The target was a YqcC-like domain-containing protein from an unclassified Cycloclasticus.

Target sequence: MKNKYHAVADVLLKLEMEMRANSLWTAITPSSVGLHSIQPFCVDTLFFHEWLQFIYIPQLKNIVEEGRQLPSSCDIVPMAEESFKLTNKRTDTILELLVECEQILMT

Starting minibinder: SSIERIARSLMAAARNPGFEPFLRRPGESLEEAFARILREFMPSPEDAERLARALAEEYEEWKRERQ

Computed backbone of the complex, before any changes:
Amino acid sequence: MKNKYHAVADVLLKLEMEMRANSLWTAITPSSVGLHSIQPFCVDTLFFHEWLQFIYIPQLKNIVEEGRQLPSSCDIVPMAEESFKLTNKRTDTILELLVECEQILMT
Amino acid sequence: SSIERIARSLMAAARNPGFEPFLRRPGESLEEAFARILREFMPSPEDAERLARALAEEYEEWKRERQ
Repeated sequence: MKNKYHAVADVLLKLEMEMRANSLWTAITPSSVGLHSIQPFCVDTLFFHEWLQFIYIPQLKNIVEEGRQLPSSCDIVPMAEESFKLTNKRTDTILELLVECEQILMT
Repeated sequence: SSIERIARSLMAAARNPGFEPFLRRPGESLEEAFARILREFMPSPEDAERLARALAEEYEEWKRERQ
């Protein structure tokens, strides 16, 4: 049976893989603040996927890697659902992974 | 409504000490973070700023009640 840290690490890896597979993972990290200024290529750019890529995933990874106390669950699935309505990209598996992560954090 | 669901999600994250820092950029107040996020979902920046102020006031009231 996996412990909580392993379960979070596994779901974060799957989340990154799924975001990459659906073109929701940008390669331009220093310009995250300026992503909105490059609009012709990001017509349906979502704030939420940038937050996942640059804040949610790496911060939870760091907590796991450092052995710090994981946060309790955060009710982010409604925000994810509303944000993903604004895109034509496939987000079903990403939503499922976010639900799974919140369930792990509740334990 | 969509905005009500987002506002509830923002408040839940703000009230979670492990996730509250995830909402803010360096130097940003919580109200500023709320406004920045809400502007992505609301057509009027002025309405986003008003809602962000209301949420920040609700957060401060919640904090006071926990003393």

All structures, and all judgments of whether a change helped or hurt binding, were computed rather than measured.

## Variant 1: L10H, F19W, F22I

The starting binder was the first template, the running best on which replacements were made. Its L10 touched target M79, its F19 met target Y56, P71, C74 and L105, and its F22 met target W51, I55, Q59 and L60. Of template and variant, the template was predicted to bind better. The variant had no reliable placement, perhaps because a polar histidine and two resized side chains disturbed the nonpolar fit.

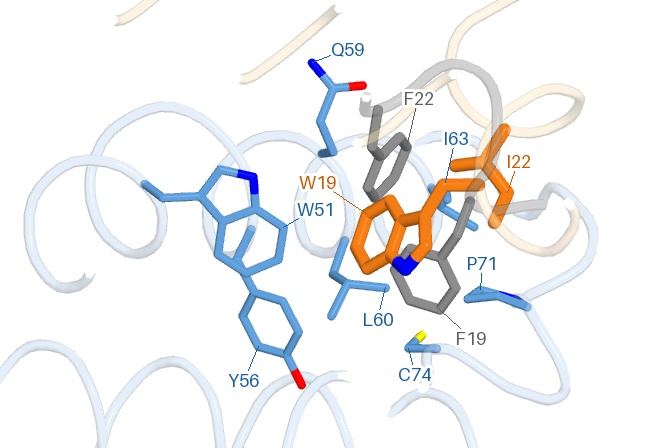
F19W and F22I near target W51, Y56 and P71, with old side chains gray, new ones orange and target residues blue. In every panel, a dashed line is a polar contact in that particular model; the text goes by what most predictions agree on, which may be fewer bonds.

## Variant 2: F19I, F22S, E40L

Both phenylalanines were replaced again, along with binder E40, which lay against target F47. The replacements likely disfavored complex formation, and the binding position became uncertain. A small, polar serine may have left the hydrophobic surface around target I55 and L60 poorly covered.

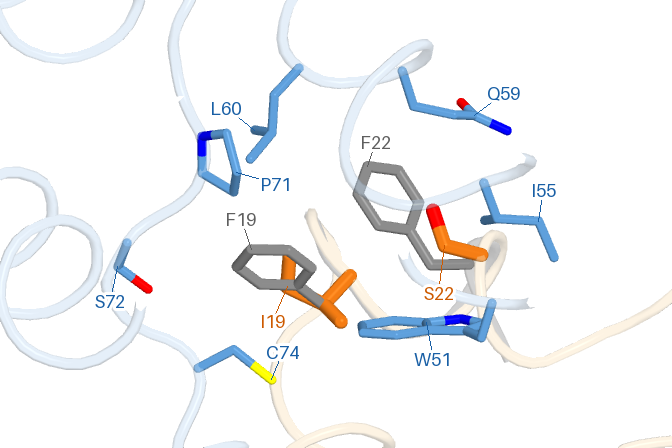
F19I and F22S, overlaid on the template's pose, near target W51, L60 and P71.

## Variant 3: I6W, F19Y, E40D

Binder I6 rested on target E82, F19 near target Y56 and P71, and E40 on target F47. The variant lost predicted affinity and had no dependable pose. Extra bulk at 6, an added hydroxyl at 19 or shorter reach at 40 could each have contributed.

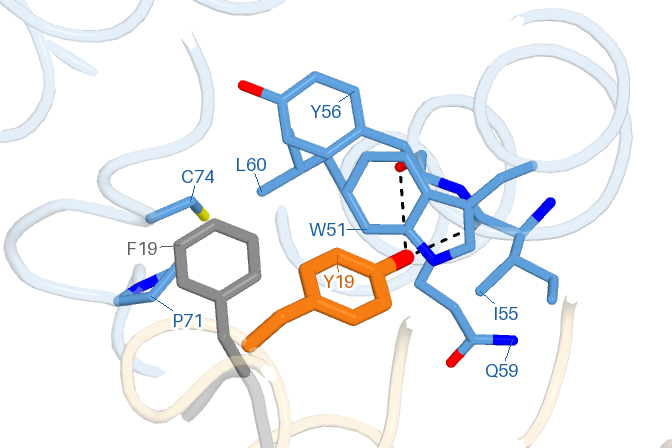
F19Y near target Y56, P71 and C74.

## Variant 4: L10N, N16W, R36I

Binder L10 touched target M79, while N16 hydrogen-bonded to target S72 and the backbone of S72 and S73. Binder R36 had no steady partner. The template was the better predicted binder, and the variant could not be placed with confidence. The replacements possibly mismatched both surfaces, offering an amide to methionine and a bulky ring to a polar loop.

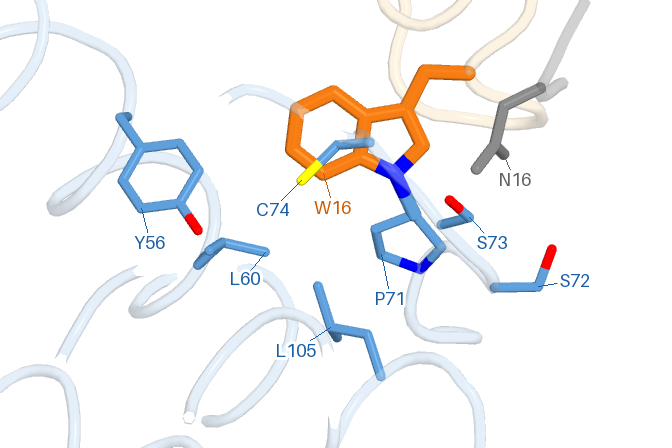
N16W near target S72, S73 and C74.

## Variant 5: S2K, I6Y, R36M

Binder S2 hydrogen-bonded to target E82, which I6 also touched, and R36 lacked a lasting contact. These changes were predicted to disfavor the complex, and no clear pose emerged. Although lysine could in principle pair with glutamate, the larger residues at 2 and 6 may have crowded it.

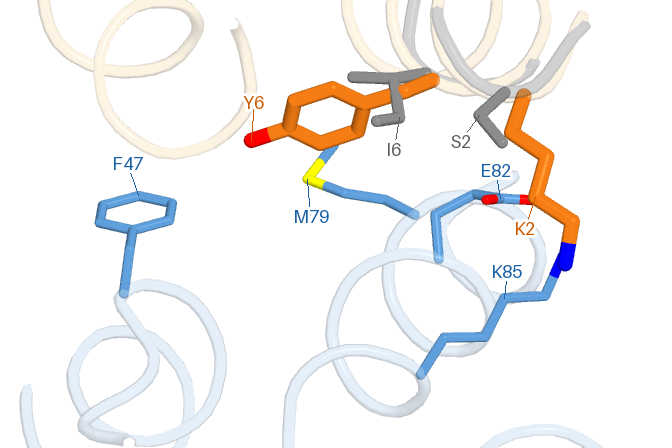
S2K and I6Y, overlaid on the template's pose, near target E82 and K85.

## Variant 6: R5A, S9R, F41I

Binder R5 lay on target P78 and formed salt bridges with E81 and E82. Binder S9 hydrogen-bonded to the target's D75 backbone and touched M79, while binder F41 covered target E82, S83 and L86. Modelled affinity fell, leaving the pose unresolved. Alanine could not form the salt bridges, and arginine may have been too long for the serine's place.

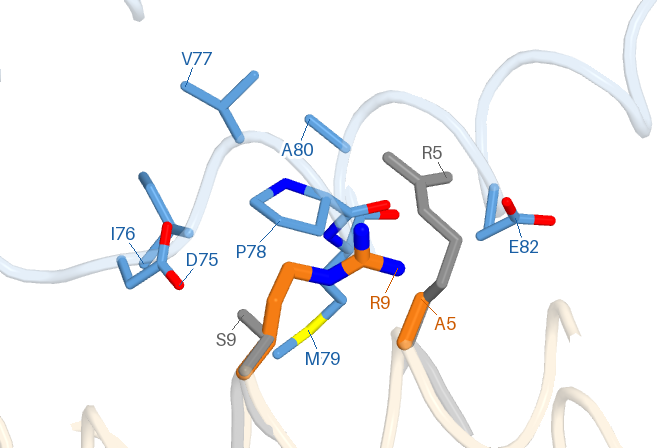
S9R and R5A, overlaid on the template's pose, near target D75, P78 and E82.

## Variant 7: R5K, F19E, F22M

Binder R5 paired with target E81 and E82, and F19 and F22 covered the patch around target Y56 and L60. The predictions preferred the template and gave no trustworthy placement for the variant. Lysine preserved the charge at 5, so a more plausible cost was bringing glutamate onto a largely nonpolar patch.

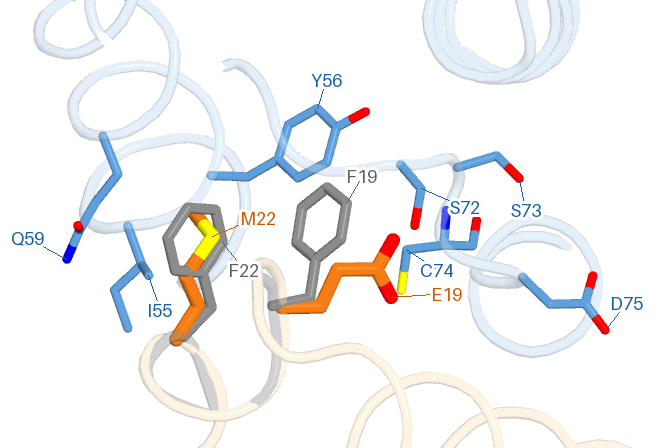
F22M and F19E, overlaid on the template's pose, near target I55, Y56 and C74.

## Variant 8: F19I, F22W, D47E

Binder F19 met target Y56, P71, C74 and L105, and binder F22 met target W51, I55, Q59 and L60. Binder D47 had no steady contact. The replacements were predicted to favor complex formation strongly, and this variant became the template.

The new W22 kept the phenylalanine's contacts, including a backbone hydrogen bond to target W51, and also reached Y56 and I63. Binder I19 retained target P71 and C74, while binder E47 found no partner. The larger ring probably filled the patch more fully, with isoleucine making room beside it. F19I had also appeared in variant 2, so its value may have depended on the accompanying replacements.

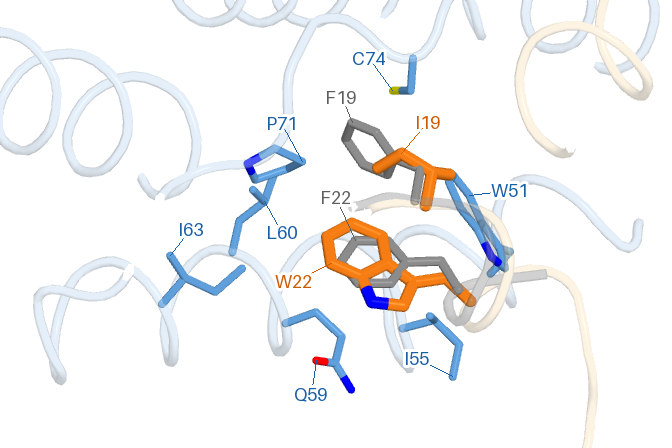
F22W and F19I near target W51, L60, I63 and P71.

## Variant 9: E20G, E32A, I37M

Binder I37 touched target F47, whereas E20 and E32 made no stable contact. The variant gained predicted affinity, and its replacements were carried into the template.

None of the new residues held a steady target contact, and binder W22 no longer packed against target W51. Binder E40, however, gained hydrogen bonds to target S83 and the F48 backbone. A subtle resettling of the binder's third helix may have allowed these, though no single replacement could be credited.

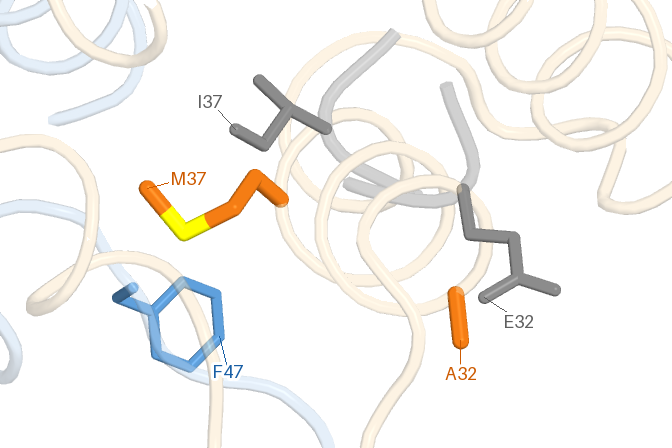
I37M and E32A, with target F47.

## Variant 10: S2R, S9Y, N16L

Binder S2, S9 and N16 hydrogen-bonded to target E82, the D75 backbone and the S72–S73 loop, respectively. Of the two designs, the template was by far the better predicted binder. The variant had no convincing pose. Leucine could not reproduce the amide's hydrogen bonds, and tyrosine probably held its hydroxyl too far out to substitute for serine.

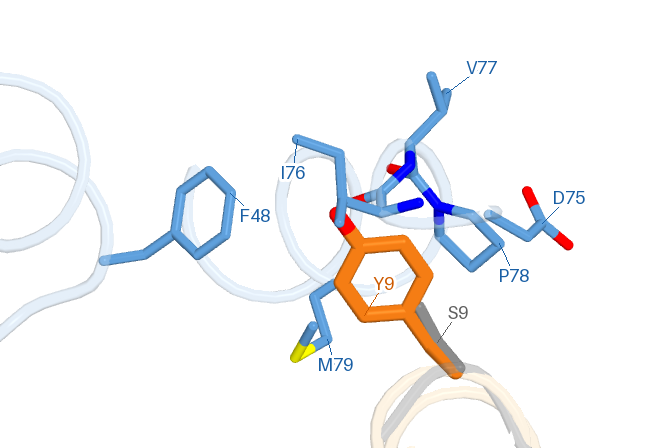
S9Y, overlaid on the template's pose, near target D75, P78 and M79.

## Variant 11: R5M, R36W, E40D

Binder R5 formed salt bridges with target E81 and E82, and binder R36 now touched target D44. Binder E40 lay on target F47 and L86 and hydrogen-bonded to F48 and S83. The replacements likely disfavored complex formation by a wide margin.

The binder shifted. Its M5 only grazed target E82, its W36 met target I38, P40 and F47, and its D40 touched target L46 and bonded to the F47 backbone instead. Binder N16 lost target S72 and C74 but gained a bond to S73. The new contacts apparently did not compensate for the lost salt bridges and displaced hydrogen bonds.

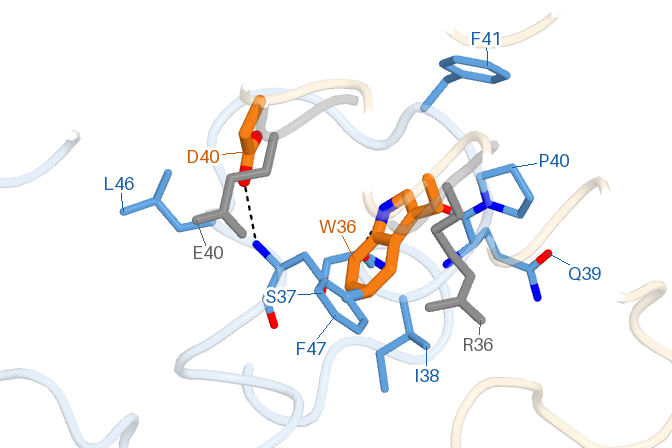
E40D and R36W near target I38, P40, L46 and F47.

## Variant 12: A13Q, I19F, F41M

Binder A13 brushed target C74, I19 touched target W51, P71 and C74, and F41 lay on target E82 and S83. Predicted affinity dropped sharply, with no reliable pose. The restored phenylalanine may have competed for space with binder W22, although the other replacements could also have been responsible.

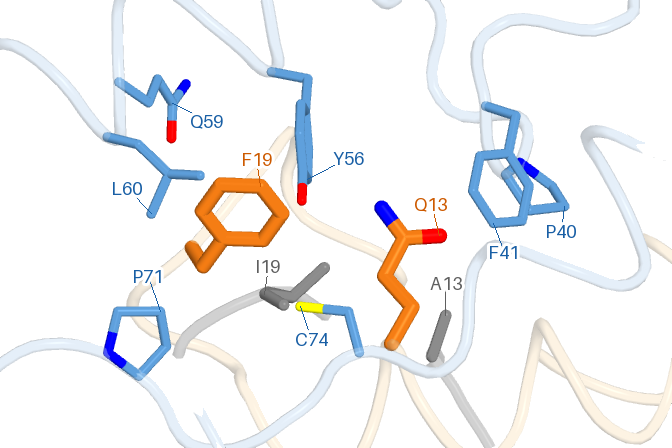
I19F and A13Q near target Y56, P71 and C74.

## Variant 13: S2R, L10Y, R25D

Binder S2 hydrogen-bonded to target E82, L10 touched target M79, and R25 bonded to the backbone of target V43. The template was predicted to be much the better binder, and the variant's position was uncertain. Aspartate at 25 could not donate the same hydrogen bond and may have been repelled by nearby target D44.

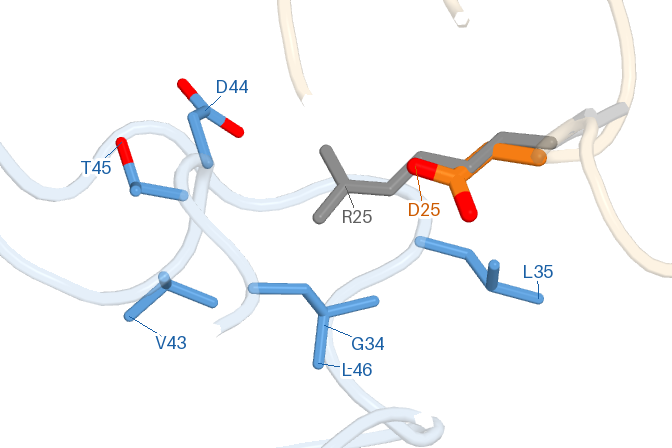
R25D, overlaid on the template's pose, near target V43 and D44.

## Variant 14: N16W, I19G, E40R

Binder N16 bonded to target S72 and S73, I19 rested on target W51, P71 and C74, and E40 bonded to target F48 and S83. The set was computed to disfavor the complex heavily, and no firm pose was found. It probably weakened separate anchors at once, as glycine offered no side chain to pack and both hydrogen-bonding groups changed.

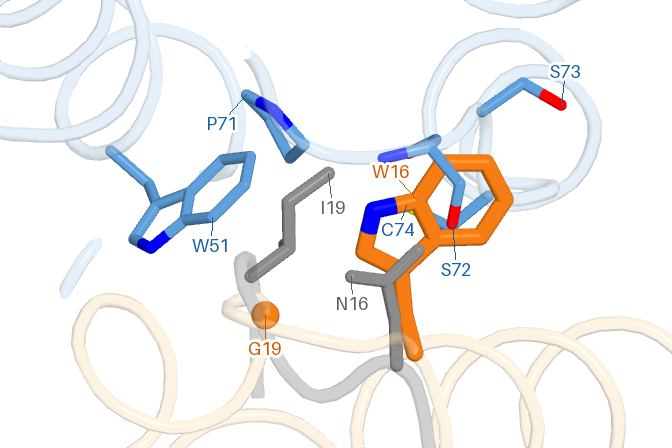
N16W and I19G, overlaid on the template's pose, near target W51, P71 and S72.

## Variant 15: F34L, A35L, E58A

Binder F34 and A35 in the third helix, and E58 in the fourth, had no steady target partners. The variant gained modelled affinity and became the template. The new side chains also stayed clear of the target, and binder W22 lost its backbone hydrogen bond to target W51. Contacts did not explain the gain, which may have come from the binder's own packing or helix stability.

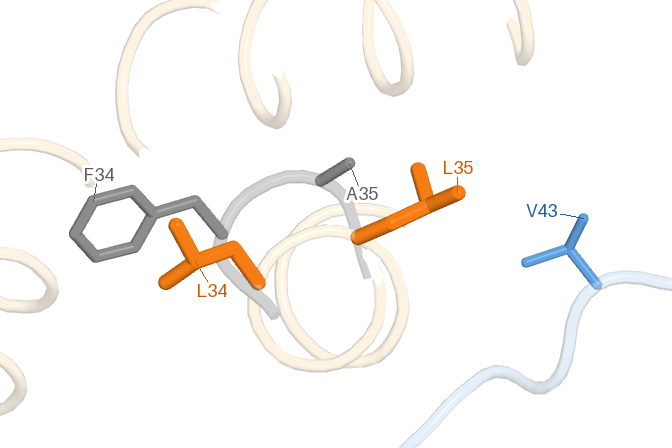
A35L and F34L, with target V43.

## Variant 16: N16D, F41S, R50A

Binder N16 bonded to the target's S72–S73 loop, F41 covered target M79, E82, S83 and L86, and R50 had no regular partner. The predictions favored the template by a large margin and left the variant without a secure pose. Aspartate lacked the amide's hydrogen-bond donor, and serine presumably left the surface under the ring uncovered.

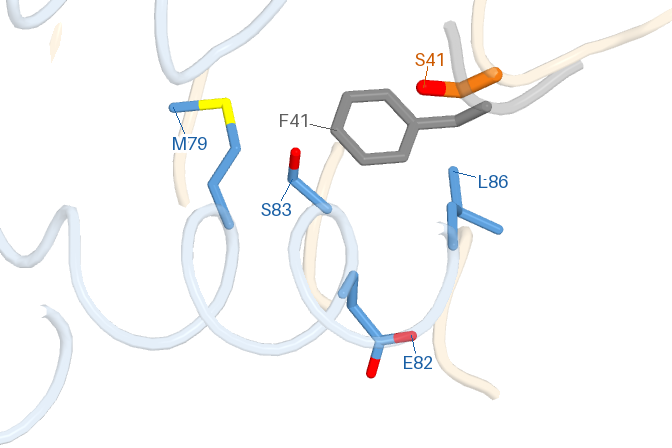
F41S, overlaid on the template's pose, near target M79, E82, S83 and L86.

## Variant 17: A13I, P26Q, E40R

Binder A13 touched target C74, and P26 had no steady contact. Binder E40 lay on target F47, S83 and L86 and hydrogen-bonded to F48 and S83. The replacements likely disfavored complex formation greatly.

Binder I13 met target I76 instead, Q26 remained unengaged, and R40 kept only target F47. The salt bridge from binder R25 to target D44 also disappeared. The site at 40 seemed to need a hydrogen-bond acceptor with glutamate's reach, consistent with the predicted losses in variants carrying leucine, aspartate or arginine there.

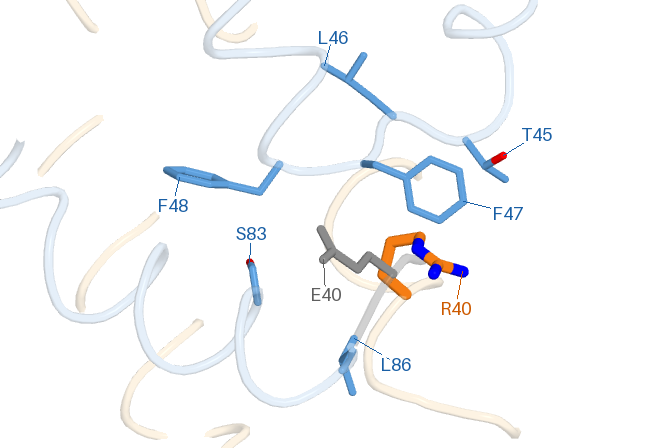
E40R near target F47, F48, S83 and L86.

## Variant 18: R5Y, S9P, A12N

Binder R5 paired with target E81 and E82, S9 bonded to the target's D75 backbone, and A12 just reached target C74 and D75. The variant lost much predicted affinity and could not be placed reliably. Tyrosine removed the positive charge, while proline removed the hydroxyl and probably distorted the first helix.

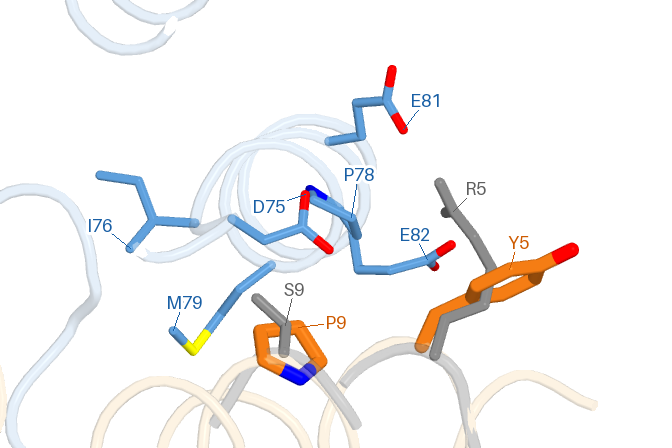
S9P and R5Y, overlaid on the template's pose, near target D75, E81 and E82.

## The final design

Variant 15 was the best overall, combining F19I, E20G, F22W, E32A, F34L, A35L, I37M, D47E and E58A. It was predicted to bind far better than the starting design, with a confidently modelled interface.

Final sequence: SSIERIARSLMAAARNPGIGPWLRRPGESLEAALLRMLREFMPSPEEAERLARALAEAYEEWKRERQ

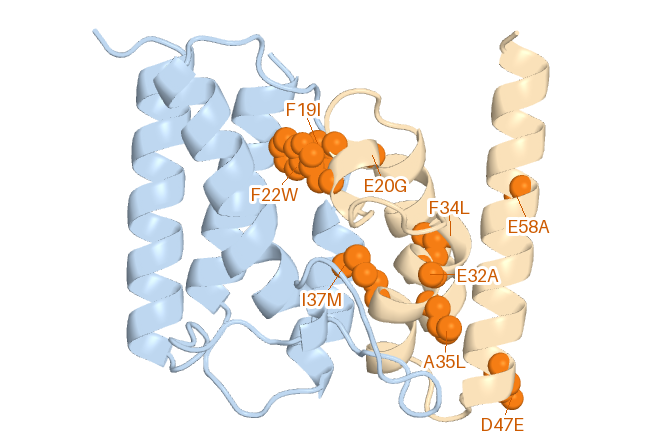
The final complex, with the target pale blue, the binder pale orange and side chains that differ from the start as orange spheres.

Because replacements always came in groups, the preferences at single positions were inferences. The predictions favored a large aromatic residue at binder position 22, with tryptophan covering target I55, Y56, Q59, L60 and I63. Beside it they favored a compact hydrophobic residue at 19, facing target W51, P71 and C74, while binder L23 and M37 also met target W51. Binder L10 and F41 provided nonpolar cover for target M79, with F41 extending to L86.

Around these patches, the predictions favored polar groups of matching length and charge. On the binder, these were arginine at 5 for target E81 and E82, arginine at 25 for D44, serines at 2 and 9 for E82 and the D75 backbone, asparagine at 16 for the S72–S73 loop, and glutamate at 40 for S83 and the F48 backbone. They argued against replacing these anchors, enlarging binder positions 6 and 13, shrinking 22 or 41, and bringing polar groups onto the hydrophobic patches.